Engineer: How does a small helical binder grip a surface where greasy methionine, leucine and alanine side chains lie among serines and charged groups? The target is thiosulfate sulfurtransferase like domain containing 1, from Boreoeutheria, possibly a single domain of it.

Target sequence: MAGGSRAPSPAPTVSLPELRSLLASGQARLIDVRSREEVAAGTIPGALNIPVSELESALQMEPAAFQALYSAEKPKREDENLIFFCQVGKRGSQATQLARGLGYTGARNYAGAYREWLEKDG

The starting minibinder, 63 residues long: MLSRKERRRRLLREKRFMKKGMKEFKKQSGKKAKTPKSKKQYKALWRRFLEKLRNIERKLRAL

Backbone model:
């Protein structure tokens, strides 16, 4: 049974207190990776919606295409506070690992997710 | 309050910008969509570009 561990490393996370601090200082780039239908019912203020199903393609777009589609500047790979979240944490972790694999090494998952945000802020 | 002429000018600029982004996206998607999963992703995004362009054209017709 040697070397059978294939568990993925957990995506780096950010807590709600740290998220609040980053948002207050304008340092967070927040991405809601839930479906468009979920976000139509509400999201964290300032979040850009990019469903996890299209995230890889979105982060690989040329900046002009990204800005045309999302009406927002494409994140730069060197951005330190690119933060993903979803409803309960799973898709946010997937999104964070995907973004980090594309070179967004500052990407983190808000693991408390929209459920925690609604409970404590919304 | 923007005049009709100014609203038209802004929408035409937005349309031109949208078409530029769509052209770049289509070029890049032909190079990068190699698997069924990635092809599905690119097709869905293309439909979103088309939806946004249709909205701009709808607004232009309403002027």
């Amino acid at each position: 049974m040697a070397g059978g561990s294939r568990a993925p490393s957990p995506a780096p996370t950010v807590s709600l207190p740290e998220l609040r601090s980053l948002l207050a200082s304008g340092q967070a780039r927040l991405i809601d990776v839930r479906s468009r239908e979920e976000v139509a019912a509400g999201t964290i203020p300032g979040a850009l919606n990019i469903p996890v199903s299209e995230l890889e393609s979105a982060l690989q777009m040329e900046p002009a295409a990204f800005q045309a589609l999302y009406s927002a500047e494409k994140p730069k790979r060197e951005d330190e506070n690119l933060i993903f979240f979803c409803q309960v944490g799973k898709r946010g972790s997937q999104a964070t690992q995907l973004a980090r694999g594309l070179g967004y090494t500052g990407a983190r998952n808000y693991a408390g997710a929209y459920r925690e945000w609604l409970e404590k802020d919304g | 309050m923007l005049s009709r002429k100014e609203r038209r000018r802004r929408l035409l600029r937005e349309k031109r910008f949208m078409k530029k982004g769509m052209k770049e996206f289509k070029k890049q998607s032909g190079k990068k969509a190699k698997t069924p999963k990635s092809k599905k992703q690119y097709k869905a995004l293309w439909r979103r570009f088309l939806e946004k362009l249709r909205n701009i054209e709808r607004k232009l017709r309403a002027l």

Analyst: It has to cover the nonpolar patch while leaving the polar rim with partners or water. Every structure and binding outcome here is computed, not measured. The target's patch comprises Met61 in a loop and the helical Ala65, Ala68 and Leu69, bordered by Arg36, Glu54, Ser57, Glu62 and Ser71. The binder presents two helices to it. Each candidate is compared with the parent, the best design up to that point.

Engineer: What does L45I do, in the binder's second helix?

Analyst: It is predicted to diminish binding. Leu45 lies against the target's Glu54, Ser57 and Met61. Isoleucine keeps the first two but trades Met61 for Leu69, and the binder's Gln41 loses its hydrogen bond to Ser57. That rearrangement may be the cost. The starting design remains the parent.

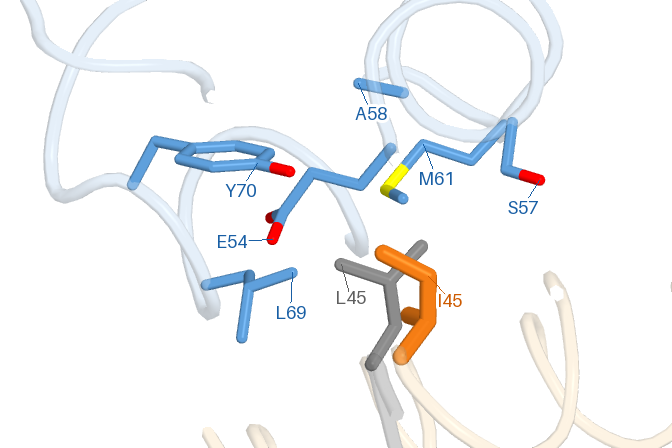
L45I near the target's Glu54, Ser57, Met61 and Leu69, with the old side chain gray, the new one orange and target residues blue. Only one of the repeated predictions is pictured each time, with dashes for its possible hydrogen bonds; a bond that most other predictions lack is treated as absent in the text.

Engineer: And F49L, one turn along?

Analyst: Predicted binding is stronger. Phe49 covers the target's Ala65 and Leu69, whereas leucine covers Ala68 and Leu69. The binder's Gln41 reaches Glu54, Leu45 moves from Met61 to Leu69, and Phe17 lets go of Gln67 and Ala68. The smaller side chain may let the helices settle differently. Leu49 is carried forward.

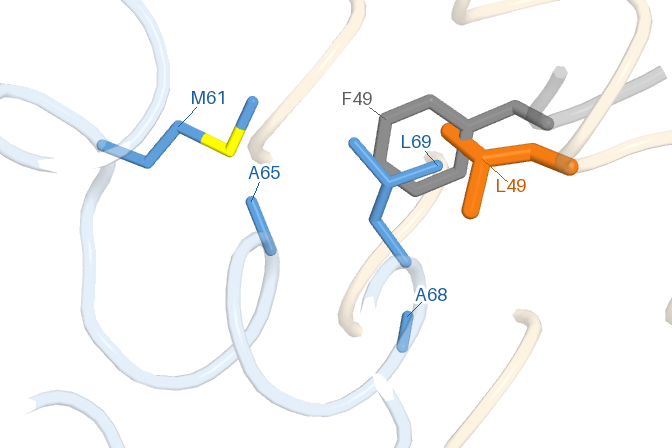
F49L beside the target's Ala65, Ala68 and Leu69.

Engineer: What about Q41I with L45K?

Analyst: Predicted binding is far weaker, and the binder has no reliable placement. In the parent, Gln41 hydrogen-bonds to the target's Ser57 and the backbone of Ser53, while Leu45 rests on Leu69. Isoleucine's side chain cannot make such bonds, and lysine brings charge to a greasy contact. Either could be responsible, and neither is kept.

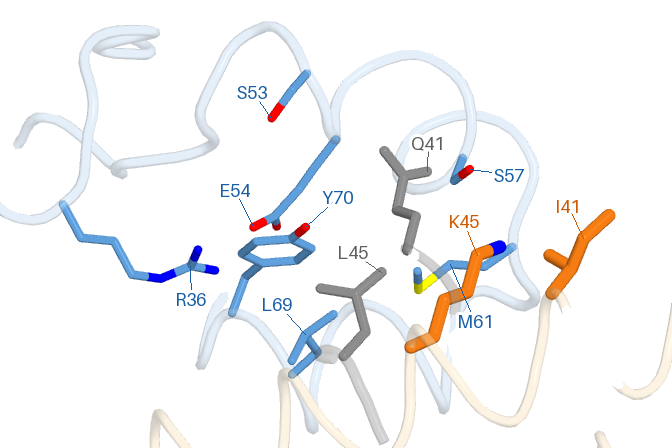
Q41I and L45K with the target's Ser53, Glu54, Ser57 and Leu69.

Engineer: How do F25S and R48Y fare, one in each helix?

Analyst: They are predicted to diminish binding sharply, again leaving no trustworthy complex. Phe25 covers the target's Met61 and Ala65, which little, polar serine could hardly do. Arg48 lies against the target's Arg36, so tyrosine would remove a possible repulsion, but any benefit is hidden in the pair. The parent stands.

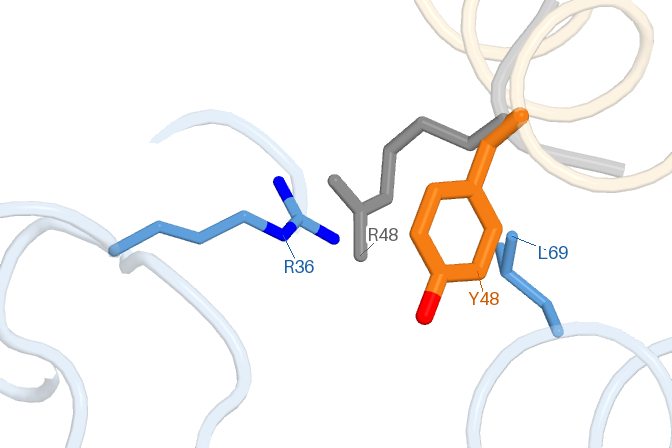
R48Y near the target's Arg36 and Leu69, with the variant laid onto the earlier design's pose.

Engineer: What happens with E24I and K32M, both in the first helix?

Analyst: Together they are predicted to boost binding. Glu24 only grazes the target's Glu62, Ala64 and Ala65, while isoleucine sits against Glu62. That plausibly adds packing and removes an acid near another acid. Met32, like the lysine before it, just brushes Gln60. The credit cannot be divided, and both join the parent.

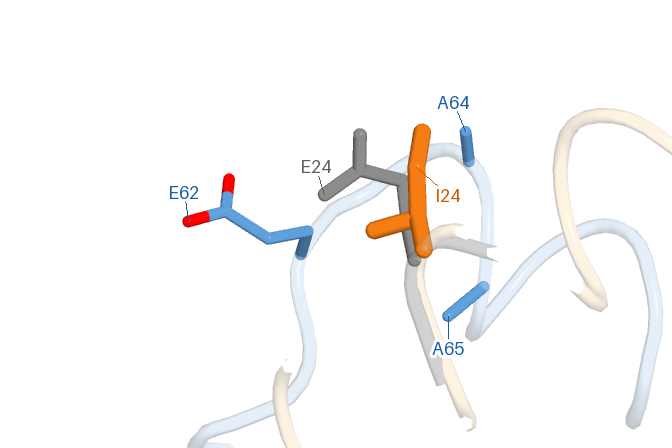
E24I beside the target's Glu62, Ala64 and Ala65.

Engineer: What does the reversal L49F do in this parent?

Analyst: Predicted binding is about the same. The ring shifts from the target's Ala68 to Ala65 and keeps Leu69. The binder's Phe17 regains Gln67 and Ala68, and Leu45 gains Glu54, but Phe25 loses Ala65 and Gln41 loses Ser53 and Glu54. These trades may cancel, so leucine's earlier advantage seems to depend on context. Leu49 stays.

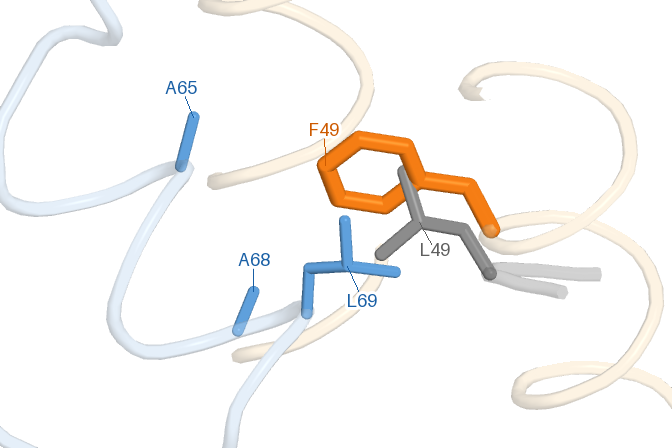
L49F with the target's Ala65, Ala68 and Leu69.

Engineer: And L45H together with R48L?

Analyst: That candidate has much weaker predicted binding and is dropped. Histidine keeps the target's Leu69, adds Glu54 and Met61, and hydrogen-bonds to Ser57. Leu48 leaves the like-charged Arg36 for Leu69. These contacts look favorable and do not explain the loss, though burying a polar ring could carry a cost.

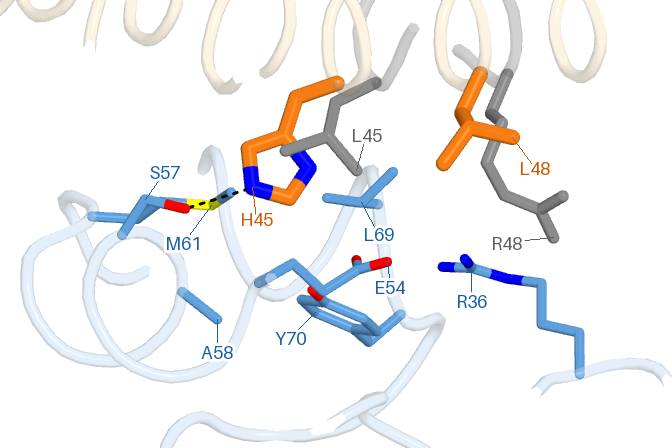
L45H and R48L among the target's Arg36, Glu54, Ser57, Met61 and Leu69.

Engineer: What comes of Q28E with K52L?

Analyst: The pair is predicted to diminish binding greatly. Gln28 hydrogen-bonds to the target's backbone at Gln60 and Glu62. Glutamate keeps only the Glu62 bond and brings negative charge near that acid. Leu52 still touches Leu69 but lacks the lysine's hydrogen bond to Ser71. Both changes plausibly hurt, and the parent is unchanged.

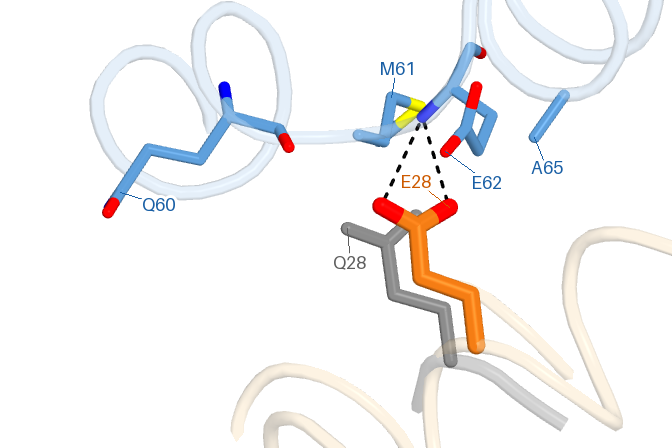
Q28E near the target's Gln60, Met61 and Glu62.

Engineer: How about F17I and S29R, in the first helix?

Analyst: Here predicted binding is stronger. Phe17 has no lasting contact in the parent, and isoleucine only skims the target's Gln67 and Ala68. Position 29 holds no contact before or after. Elsewhere, the binder's Met32 settles onto Ser57 and Met61, and Leu45 gains Glu54, while Phe25 loses Met61, Tyr42 loses Ser57 and Gln28 loses its Gln60 bond. The benefit may be indirect, and both replacements are carried forward.

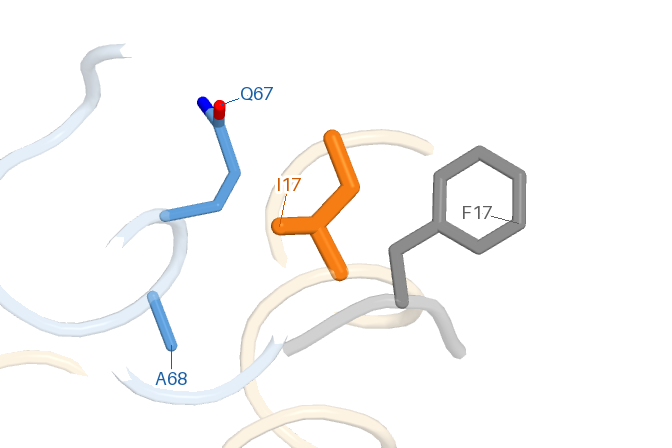
F17I beside the target's Gln67 and Ala68.

Engineer: What does reversing a charge with K20E do?

Analyst: It leaves predicted binding essentially unchanged. Lys20 leans on the target's Ala64, and glutamate gives up that contact, which apparently contributes little. The parent keeps its lysine.

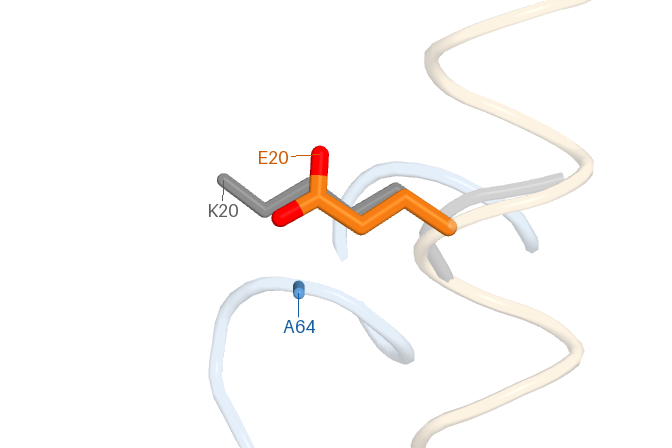
K20E near the target's Ala64.

Engineer: And L45V, in the second helix?

Analyst: Predicted binding holds about level. Leu45 rests against the target's Glu54 and Leu69, while the shorter valine only grazes these, Ser57 and Met61. Compensation may come from the binder's Ile17 meeting Ala68, Phe25 regaining Met61 and Gln28 recovering its Gln60 bond. Valine branches next to the backbone just as isoleucine does, so branching alone cannot explain the L45I result, which came in a different parent. Leu45 stays.

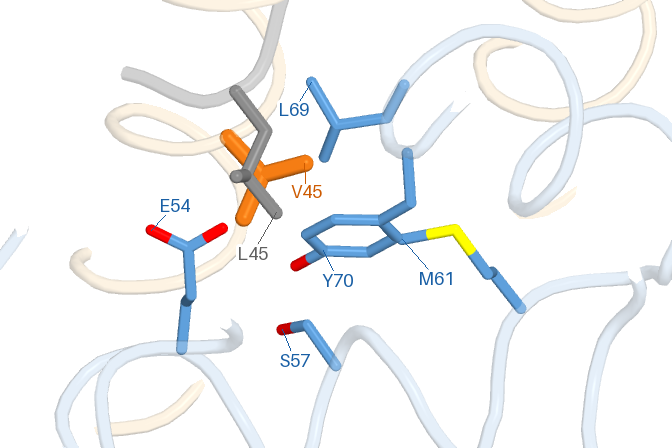
L45V with the target's Glu54, Ser57, Met61 and Leu69.

Engineer: What about a nonpolar replacement, K20I?

Analyst: No real change in binding is predicted. Isoleucine makes only glancing contact with the target's Ala64, where lysine lies against it. With positive, negative and nonpolar side chains performing alike, this position looks permissive. Lys20 is retained.

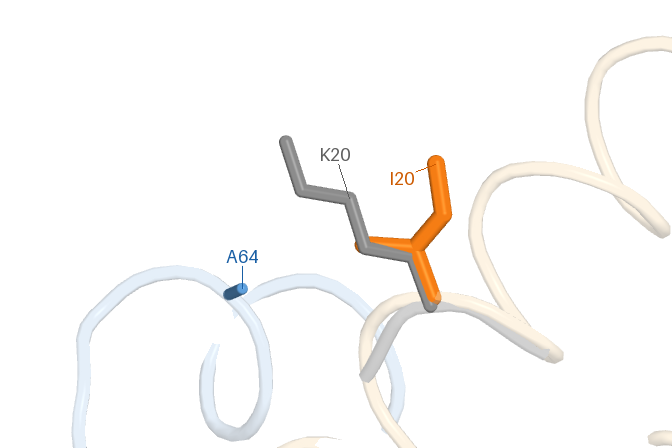
K20I beside the target's Ala64.

Engineer: How do the aromatic replacements G21F and Q28Y behave together?

Analyst: Predicted binding is far weaker, and the binder docks in another arrangement. Gly21 sits just off the target's Ala64, Ala65 and Ala68, whereas Phe21 ends up on Met61 and Leu69. Tyr28 loses the glutamine's contacts with Met61 and Glu62, including the backbone hydrogen bond. The original arrangement may lack room for a ring at 21, though neither change is isolated. Both are discarded.

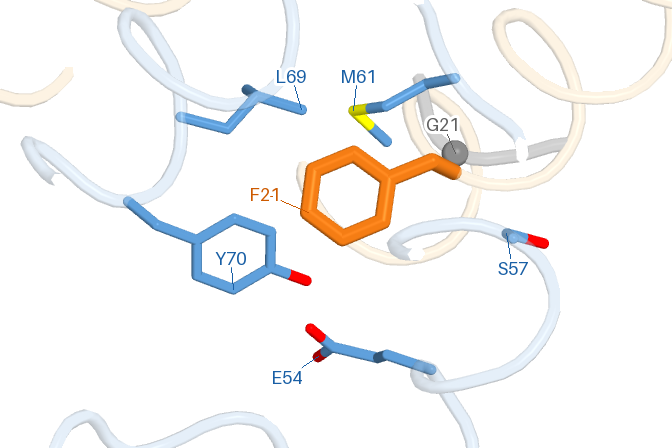
G21F with the target's Met61 and Leu69, the old binder laid onto the new pose.

Engineer: And K23R with M32H?

Analyst: This candidate is predicted to diminish binding, so the parent stands. Neither lysine nor arginine at 23 engages the target. Met32 lies across the target's Ser57 and Met61, and histidine loses both, although the binder's Tyr42 regains Ser57. Losing methionine's flexible nonpolar reach is the likelier cause, but that is an inference.

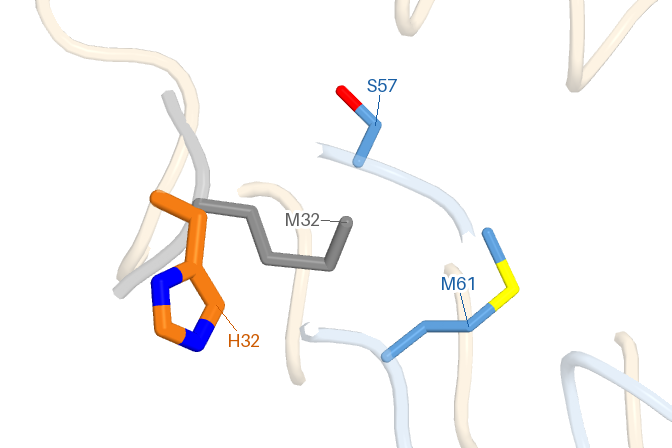
M32H near the target's Ser57 and Met61.

Engineer: What does I17Y do by itself?

Analyst: It gives weaker predicted binding. Isoleucine brushes the target's Gln67 and Ala68, and tyrosine brushes only Ala68. So small a difference hardly explains the outcome, although the ring evidently finds no extra surface to cover. Ile17 stays.

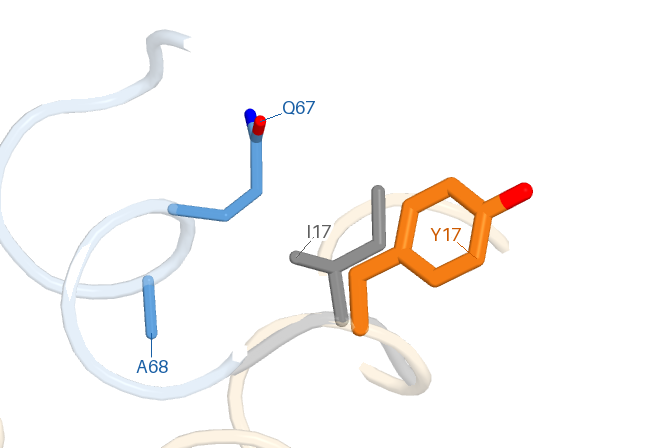
I17Y beside the target's Gln67 and Ala68.

Engineer: What about I17W combined with K52M?

Analyst: Predicted binding is much weaker, and neither is kept. Tryptophan, like tyrosine, merely skims the target's Ala68. Lys52 donates hydrogen bonds to Ser71 and the backbone of Ala68 and Leu69, whereas methionine just rests on Leu69. The binder's Phe25 regains Met61, but that does not rescue the candidate. An amine suits backbone oxygens near a helix end, so its loss probably matters, though the ring may share the blame.

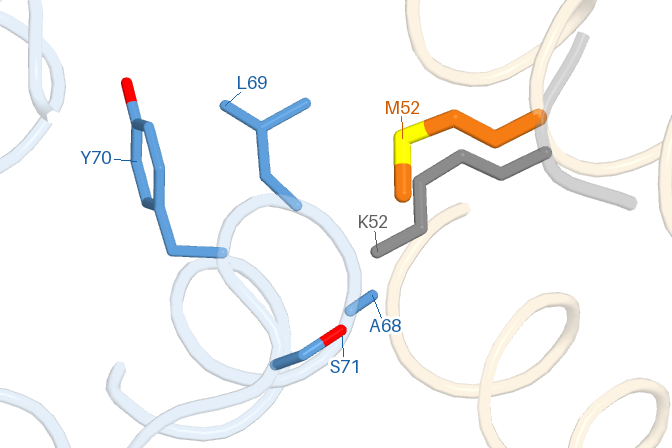
K52M with the target's Ala68, Leu69 and Ser71.

Engineer: And K15R with L49F?

Analyst: Predicted binding is much as before. Position 15 stays clear of the target either way. Phe49 gives up the target's Ala68, keeps Leu69 and adds Met61 and Ala65. The binder's Ile17 gains Ala68, Phe25 regains Met61 and Gln28 bonds to Gln60 again, while Leu45 loses Leu69. The extra contacts bring no clear advantage, and the parent stands.

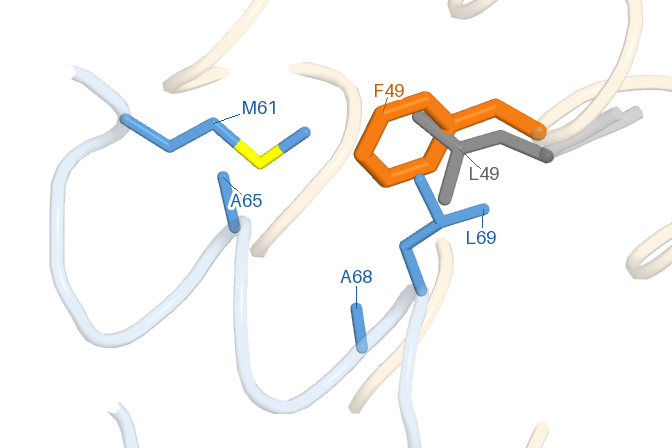
L49F among the target's Met61, Ala65, Ala68 and Leu69.

Engineer: Which design is best overall?

Analyst: The one carrying F17I, E24I, S29R, K32M and F49L. Its predicted binding is far stronger than the starting design's, and its interface is modelled with confidence.

Its sequence: MLSRKERRRRLLREKRIMKKGMKIFKKQRGKMAKTPKSKKQYKALWRRLLEKLRNIERKLRAL

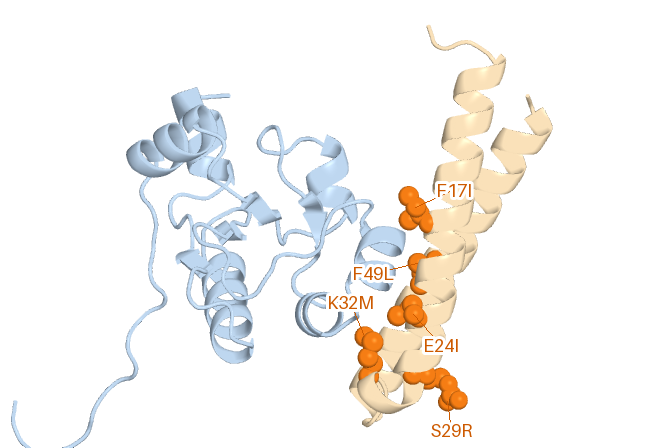
The whole final complex, with the target pale blue, the binder pale orange and side chains that differ from the start as orange spheres.

Engineer: So what does this target want from a binder?

Analyst: The predictions favor nonpolar cover held between polar anchors. The binder's Met18, Phe25, Leu45 and Leu49 cover the target's Ala65, Ala68 and Leu69, with Met32 on Ser57 and Met61, and Ile24 against Glu62. Leucine or phenylalanine can serve at 49, and leucine or valine at 45 in the improved design. Position 20 is tolerant.

The likely anchors are the binder's Gln28, Gln41 and Lys52, whose side chains hydrogen-bond to the target's backbone at Glu62, Ser53, and Ala68 and Leu69, respectively, with Lys52 also reaching Ser71. Every candidate that replaces one of them has far weaker predicted binding, though always alongside another change. The same holds for Arg48, despite its nearness to the target's Arg36.

The predictions argue against tyrosine at 17 and, in the starting design, isoleucine at 45. On the less certain evidence of paired replacements, they also disfavor large rings at 17 and 21, an acid at 28, and polar side chains at 25, 32 and 45.